Designing a nanobody against a DUF4177 domain-containing protein

The target is a DUF4177 domain-containing protein from Verrucomicrobiota: MSLSYKSFVVTVPGLKVKGDDTSTKMSGMISEVLNEQAKFGWELKQITPALIRDGALQKVILTMEKEVKKSKD

The starting nanobody, numbered sequentially along its chain, is: QVQLVESGGGLVQAGGSLRLSCAASGSIADALMVGWYRQAPGKQRELVAAIVKGGPPDYADSVKGRFTLSRDNAKNTVYLQMNSLKPEDTAVYYCNVLLGQSYWGQGTQVTVSS

Backbone model:
């Protein structure tokens, strides 16, 4: 039994929109990838701000952890 | 808007192989996630395999060792190589791409006879 880790960047692509649209899109993309990755056994360990502009997260790094059970018991 | 078209499905005997293709109408090189789902009659759609940009593929336990997900960014195409097929793999297979939002194909039928 061992732990596996991966990290990847989430960026909101495309058109900049005033107000909370960037934050809402970021939140939605994070939720979607976390929920889908959870189906493979990945758990969120850390969200690291990678780019903050005008008080809004433009890029974040998600670090995920998975327990790898390859041996037969 | 990205359009996704799956192909390569069909009828195959148990133990056989099929290769599914998902052609995208535009670049998917920057997609956060690409993957394959399947839905058998009367069942919920389930995640089969996915790859997050920059990482290795992940597979559902039921297909590990039998299915291989790959992508060819030059062709804007995602593949699912399915080997050692079983009757329980019978389903409609859908391609999914997360690029700002989620995009779905219309699906391709895979039928595995015993």
């Amino acid at each position: 039994m061992s732990l596996s880790y991966k990290s990847f960047v989430v960026t909101v692509p495309g058109l900049k929109v005033k107000g909370d649209d960037t934050s809402t899109k970021m939140s939605g993309m994070i939720s979607e990838v976390l929920n889908e990755q959870a189906k493979f056994g990945w758990e969120l360990k850390q969200i690291t701000p990678a780019l903050i502009r005008d008080g809004a997260l433009q890029k974040v790094i998600l670090t995920m952890e998975k327990e790898v059970k390859k041996s037969k018991d | 808007q990205v359009q996704l078209v799956e192909s390569g499905g069909g009828l195959v005997q148990a133990g056989g192989s099929l290769r599914l293709s998902c052609a995208a109408s535009g670049s998917i090189a920057d997609a956060l996630m690409v993957g394959w789902y399947r839905q058998a009659p009367g069942k919920q759609r389930e995640l089969v395999a996915a790859i997050v940009k920059g990482g290795p593929p992940d597979y559902a336990d039921s297909v590990k060792g039998r299915f291989t997900l790959s992508r060819d960014n030059a062709k804007n195409t995602v593949y699912l190589q399915m080997n050692s097929l079983k009757p329980e793999d019978t389903a409609v297979y859908y391609c999914n791409v997360l690029l700002g939002q989620s995009y779905w194909g219309q699906g391709t039928q895979v039928t595995v006879s015993s």

Every structure and binding outcome here comes from prediction, and none has been measured.

1. In summary, A50G/D58E is a predicted improvement over the starting design. In CDR2, Asp58 forms a salt bridge with target Lys6, lies against Phe40 and Trp42, and hydrogen-bonds to Trp42. Glu58 keeps all of this and adds a salt bridge to target Lys66, plausibly through its longer reach. Ala50 rests on target Phe40, whereas Gly50 only grazes Phe40 and Glu36. Neither swap is tested separately, and both carry forward as the parent.

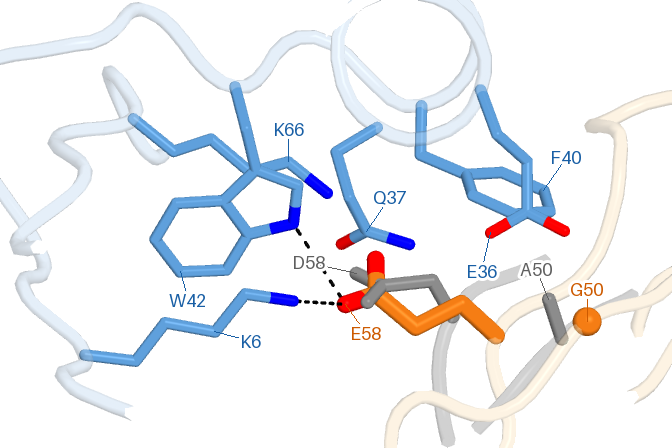
A50G/D58E near target Lys6, Phe40, Trp42 and Lys66, with old side chains gray, new ones orange and target residues blue. In every panel, a dashed line is a polar contact in that particular model; some don't hold up in repeat predictions, and the text doesn't count them.

2. Taken as a pair, M33Q/E58D appears to strongly disfavor binding in the model. Met33 in CDR1 lies along target Glu32, Val33 and Glu36, while the more polar Gln33 keeps only Glu36 and hydrogen-bonds to Gln37. Asp58 retains the salt bridges but stops packing against target Trp42. Lost nonpolar contact at either site may outweigh the new hydrogen bond.

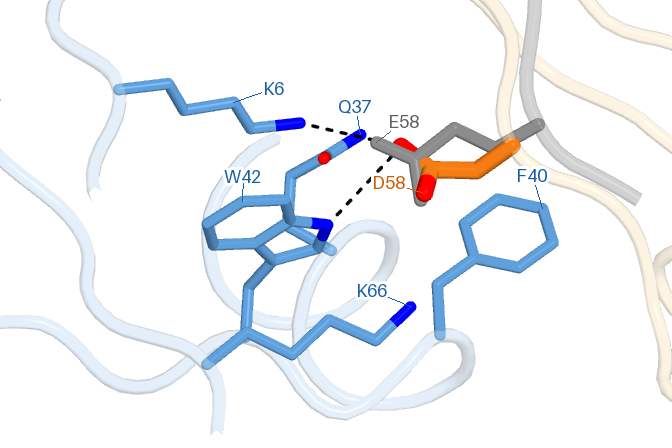
E58D beside target Lys6, Phe40, Trp42 and Lys66.

3. The predicted binding change for E58D/S102Q is a large decrease. Gln102 in CDR3 hydrogen-bonds to target Glu32 just as serine does. Asp58 again gives up packing against target Trp42, and binder Leu99 leaves target Pro13. Keeping the polar links therefore seems insufficient when the surrounding fit loosens.

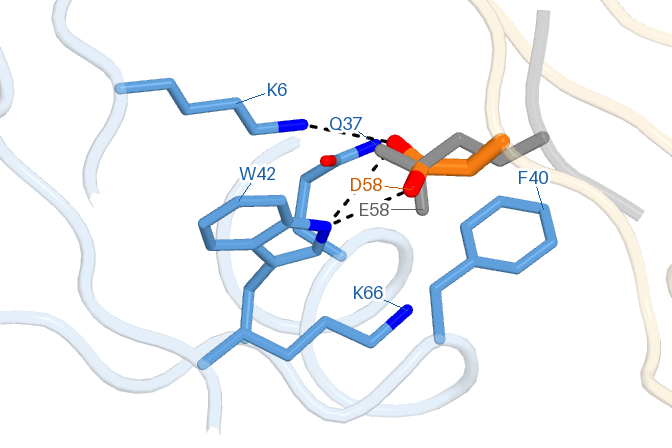
E58D with target Lys6, Gln37, Phe40, Trp42 and Lys66.

4. According to the prediction, the L32H/S102G mutant binds far worse than the parent. Leu32 in CDR1 normally sits in a hydrophobic patch of target Phe8, Val10, Met29 and Val33, which probably suits polar histidine poorly. Gly102 also lacks serine's hydroxyl for bonding to target Glu32. The mutant cannot be placed reliably, so this reasoning rests on the parent's contacts.

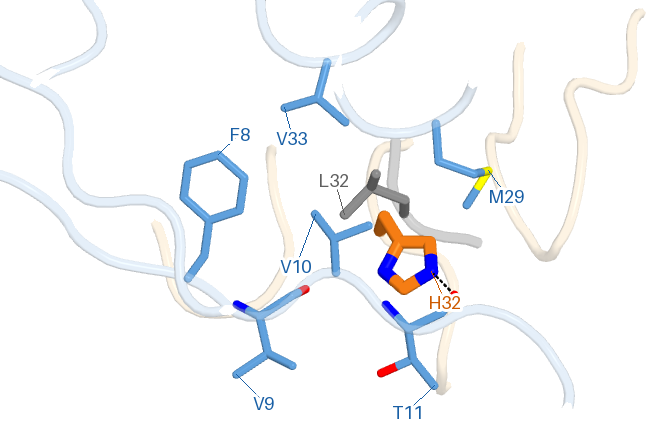
L32H among target Phe8, Val10, Met29 and Val33.

5. With E58D/S102G, predicted binding deteriorates sharply versus the parent. Here Asp58 keeps the same partners as glutamate, but Gly102 loses the hydrogen bond to target Glu32. Binder Leu98 and Leu99 also come away from target Met29 and Pro13, respectively, suggesting that a flexible glycine may unsettle CDR3.

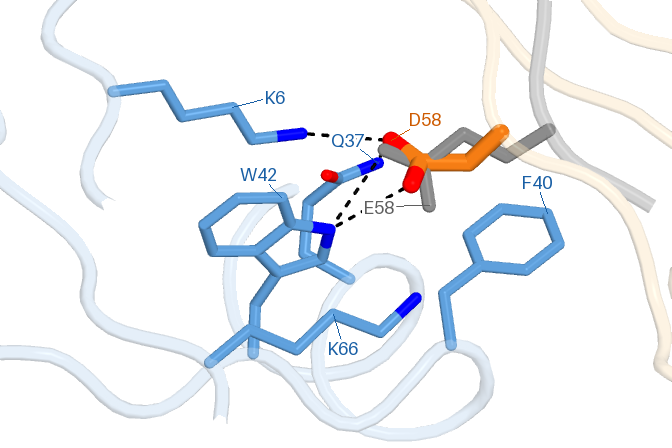
E58D facing target Lys6, Phe40, Trp42 and Lys66.

6. Overall, E58D/L99A is a predicted setback. Asp58 again preserves the parent's contacts, while Ala99 in CDR3 seems too short to reach target Pro13 as leucine does. Every mutant restoring Asp58 so far fares worse, which hints at a preference for glutamate, although each carries another swap.

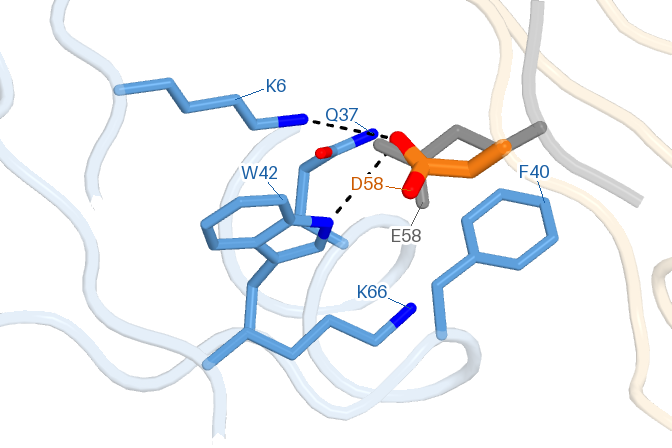
E58D next to target Lys6, Phe40, Trp42 and Lys66.

7. Taken together, G100V/S102H appears to weaken modelled binding. Gly100 only brushes target Pro13 and Met29, whereas Val100 settles against Pro13 and Lys25. His102 keeps the hydrogen bond to target Glu32 and adds packing there. However, binder Leu98 loses target Met29 and binder Leu99 loses target Pro13, so the added bulk may displace useful neighbors.

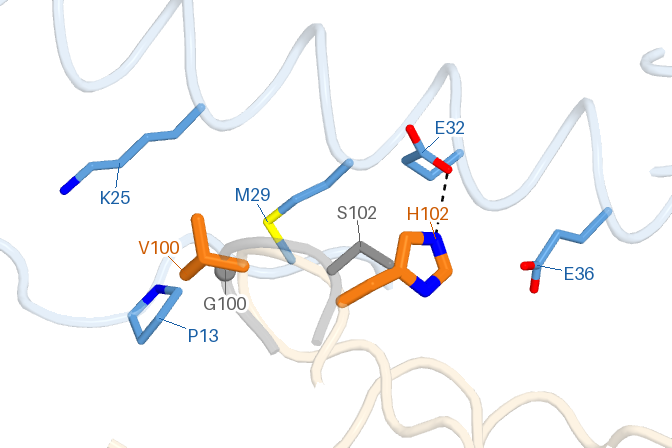
G100V/S102H near target Pro13, Lys25, Met29 and Glu32.

8. For L98A/G100A, the computed change in binding is a steep drop. The parent's Leu98 lies against target Met29 and Glu32, and alanine would remove much of that surface. Ala100 adds a methyl group where the loop passes close to the target. No dependable pose emerges to show which matters more.

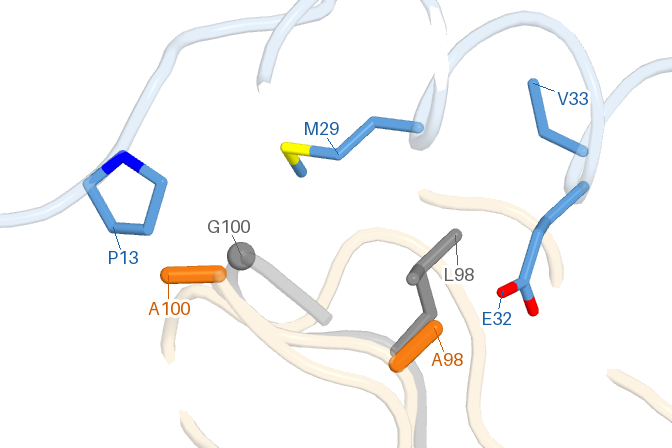
L98A/G100A laid onto the parent's pose, with target Pro13, Met29 and Glu32.

9. The prediction has L32F/M33R binding much less well than the parent. Phe32 remains hydrophobic but may be too bulky for leucine's place between target Phe8, Val10, Met29 and Val33. Arg33 could in principle pair with target Glu32 or Glu36, yet it brings charge to where methionine covers Val33. The model finds no convincing arrangement to check either idea against.

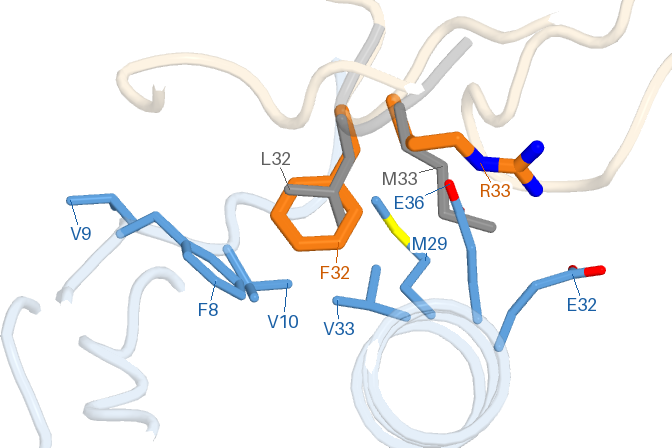
L32F/M33R with target Phe8, Val10, Met29, Glu32, Val33 and Glu36.

10. With G50P/L99Y, modelled binding falls far below the parent's. Pro50 meets target Phe40 more fully than glycine does, and Tyr99 takes over leucine's contact with target Pro13, but the binder's framework Leu47 loses target Lys39. These contacts hardly explain so large a drop, though proline may strain the backbone.

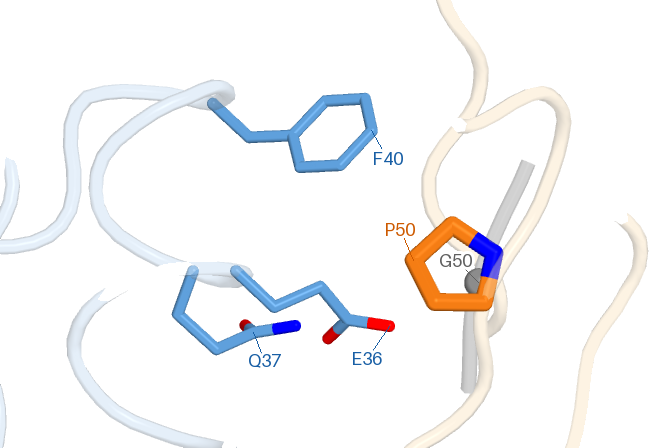
G50P beside target Glu36, Gln37 and Phe40.

11. In short, G55E/P56S is a predicted improvement. Neither original CDR2 residue has a lasting contact with the target, and Ser56 has none either. Glu55, however, lies against target Lys6 and Phe8. Its methylene groups may suit the aromatic ring and its charge the nearby lysine, although no salt bridge appears. Removing proline could also help the loop adjust, so credit cannot be assigned. Both swaps carry forward into the new parent.

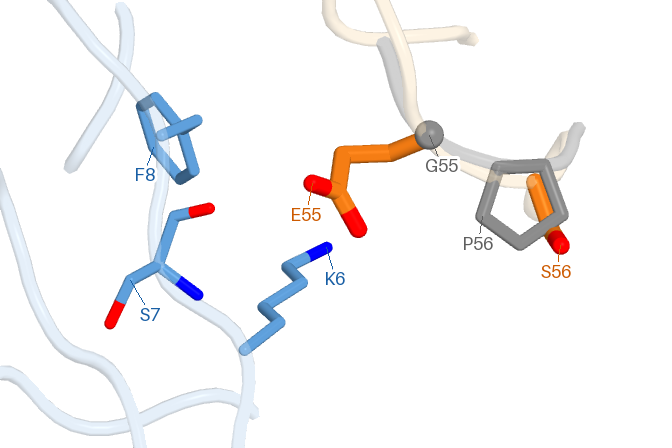
G55E/P56S near target Lys6, Ser7 and Phe8.

12. As a pair, G50I/E58F appears to disfavor predicted binding heavily. In this parent, Glu58 rests on target Phe40, hydrogen-bonds to Trp42 and forms a salt bridge with Lys66. A phenylalanine side chain cannot supply those polar interactions, and branched Ile50 may crowd target Phe40. The mutant's own placement is uncertain.

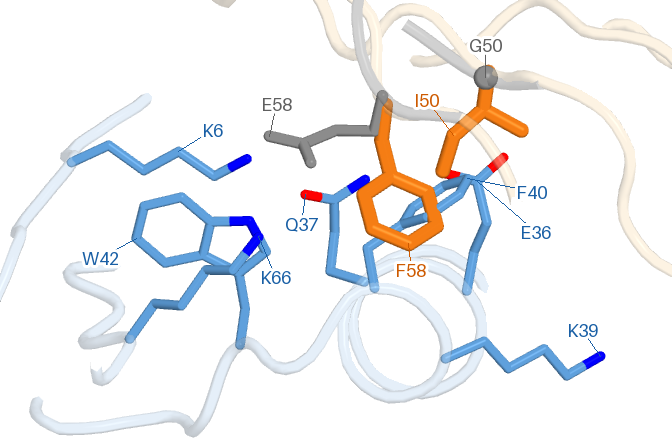
G50I/E58F laid onto the parent's pose, with target Glu36, Phe40, Trp42 and Lys66.

13. The expected binding change for V52A/E58F is a large decrease. Val52 in CDR2 fits against target Phe8 and Gln37, where alanine would offer less surface, while Phe58 again removes the charge facing target Lys66. Without a trustworthy pose, both remain possible causes.

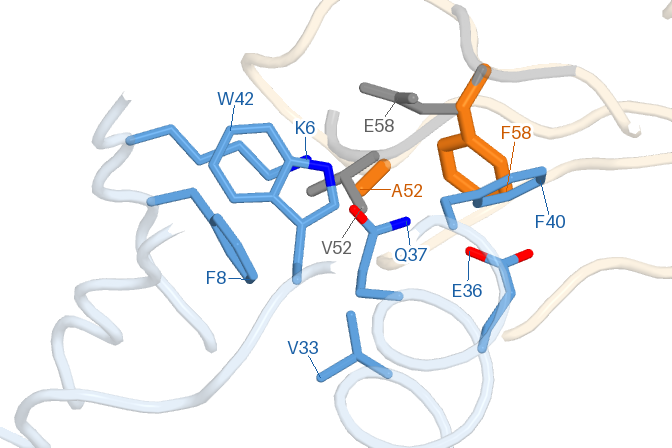
V52A/E58F laid onto the parent's pose, with target Phe8, Gln37, Phe40 and Trp42.

14. According to the model, Y59A/L98V binds worse than the parent. Binder position 59 only skims target Phe40, whether tyrosine or alanine. Val98 keeps target Glu32 but loses Met29, suggesting that leucine's length matters. New packing of binder Met33 on target Glu32, and of binder Glu58 on target Trp42, apparently does not compensate.

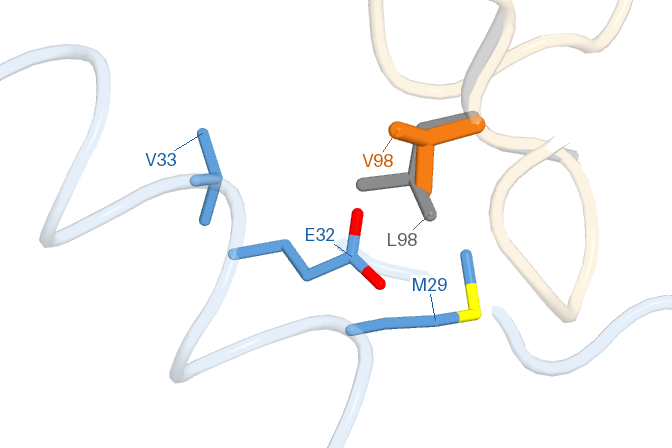
L98V beside target Met29, Glu32 and Val33.

15. With G50Y/L99E, computed binding deteriorates greatly versus the parent. Tyr50 puts a large ring where glycine sits close to target Glu36 and Phe40, and Glu99 offers a charge to nonpolar target Pro13 in place of leucine. Crowding and chemical mismatch are both plausible, but the model settles on no clear binding mode.

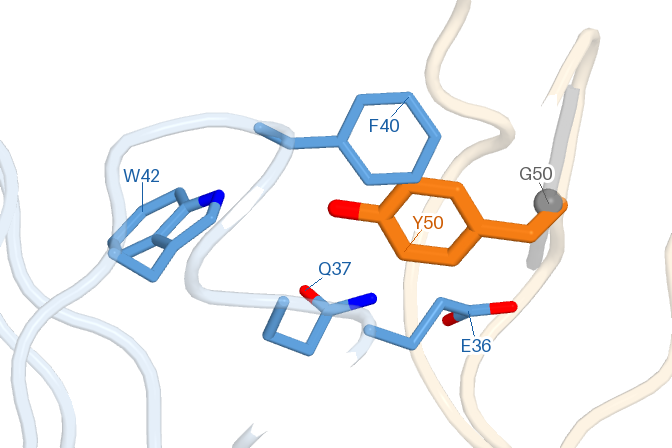
G50Y laid onto the parent's pose, with target Glu36, Gln37, Phe40 and Trp42.

16. In sum, E58P/Y59D is a major predicted setback. Pro58 removes the carboxylate that pairs with target Lys66 and restricts the backbone. Asp59 supplies an acid next door, but at a position that only grazes target Phe40, so it is probably a poor substitute. The new contacts cannot be read with confidence.

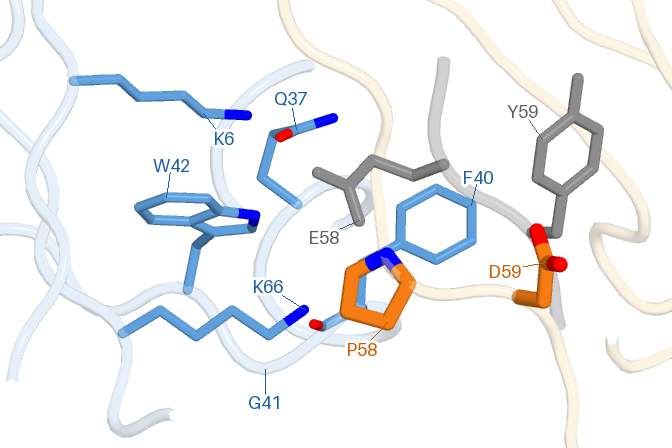
E58P/Y59D laid onto the parent's pose, with target Phe40, Trp42 and Lys66.

17. Taken together, M33F/L98I appears to disfavor binding strongly in the prediction, and no reliable complex results. In the parent, Met33 lies on target Val33 and Glu36, and binder Leu98 on target Met29 and Glu32. Both replacements stay hydrophobic, so shape is the likelier problem: a rigid ring or a branch nearer the backbone may fit this helix poorly.

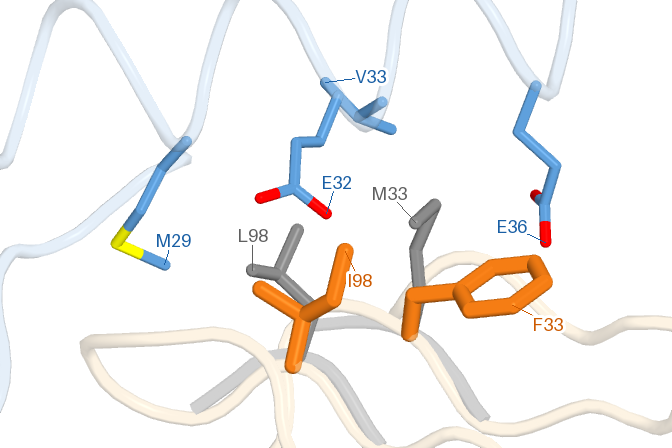
M33F/L98I laid onto the parent's pose, with target Met29, Glu32, Val33 and Glu36.

18. For G100L/S102A, the predicted change in binding is a large loss. Leu100 presses against target Pro13, which glycine only brushes, and Ala102 loses what is by now a faint serine contact with target Glu32. The binder shifts, with its Leu32 leaving target Phe8 and its Leu99 leaving target Pro13. As with Val100, extra bulk may compete with the neighboring leucine.

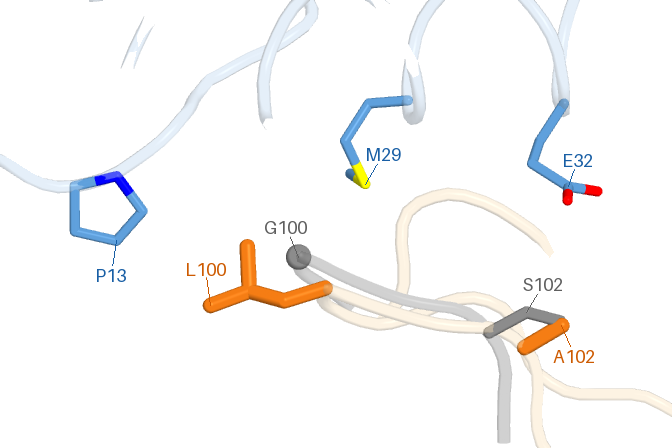
G100L/S102A near target Pro13, Met29 and Glu32.

19. By the prediction, E58I/G100T binds far worse than the parent. Ile58 cannot form glutamate's salt bridge to target Lys66, and Thr100 adds a branched side chain where glycine skirts target Pro13, Lys25 and Met29. Either could be responsible, and the pose is too uncertain to tell.

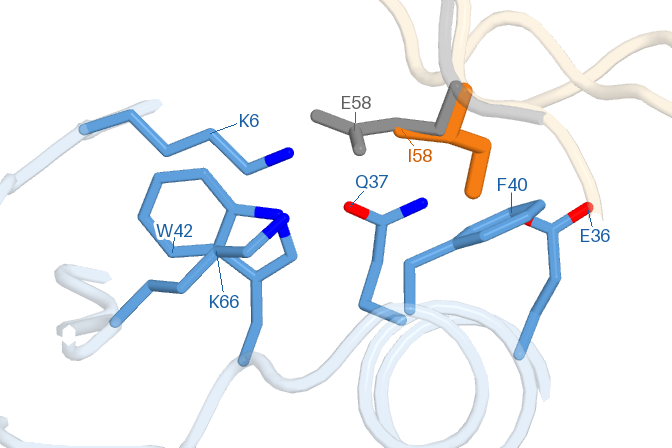
E58I laid onto the parent's pose, with target Phe40, Trp42 and Lys66.

The best design is mutant 11, which carries A50G/G55E/P56S/D58E and is predicted to bind far better than the start, with a moderately confident interface.

Its sequence is: QVQLVESGGGLVQAGGSLRLSCAASGSIADALMVGWYRQAPGKQRELVAGIVKGESPEYADSVKGRFTLSRDNAKNTVYLQMNSLKPEDTAVYYCNVLLGQSYWGQGTQVTVSS

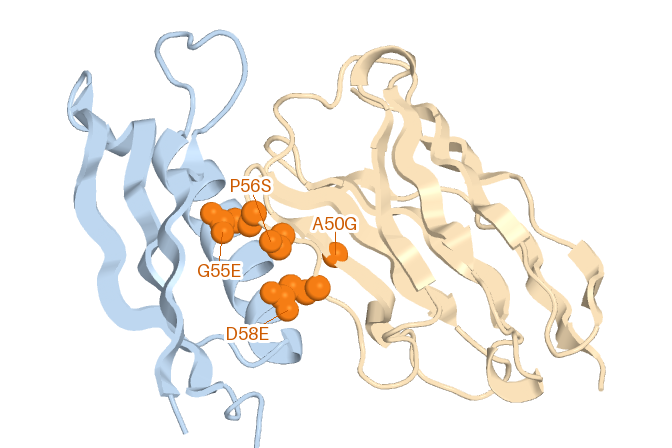
The whole final complex, with the target pale blue, the binder pale orange and side chains that differ from the start as orange spheres.

Because the swaps all come in pairs, preferences at single positions are inferences. The predictions favor closely fitting nonpolar side chains along the target's helix and neighboring strand. Binder Leu32 covers target Phe8, Val10, Met29 and Val33; binder Met33 covers target Val33 and Glu36; and binder Val52 meets target Phe8 and Gln37. In CDR3, Leu98 reaches target Met29 and Glu32, and Leu99 reaches target Pro13. Framework Leu47, never varied, rests against target Glu36, Lys39 and Phe40.

Where the target presents lysines beside aromatic rings, the predictions favor glutamates: binder Glu55 against target Lys6 and Phe8, and binder Glu58 against target Phe40, Trp42 and Lys66. They also favor keeping the binder's Gly50, Gly100 and Ser102. The changes they disfavor are shortening or neutralizing Glu58, reshaping or trimming the hydrophobic contacts, and adding CDR3 bulk that gains a contact at a neighboring leucine's expense.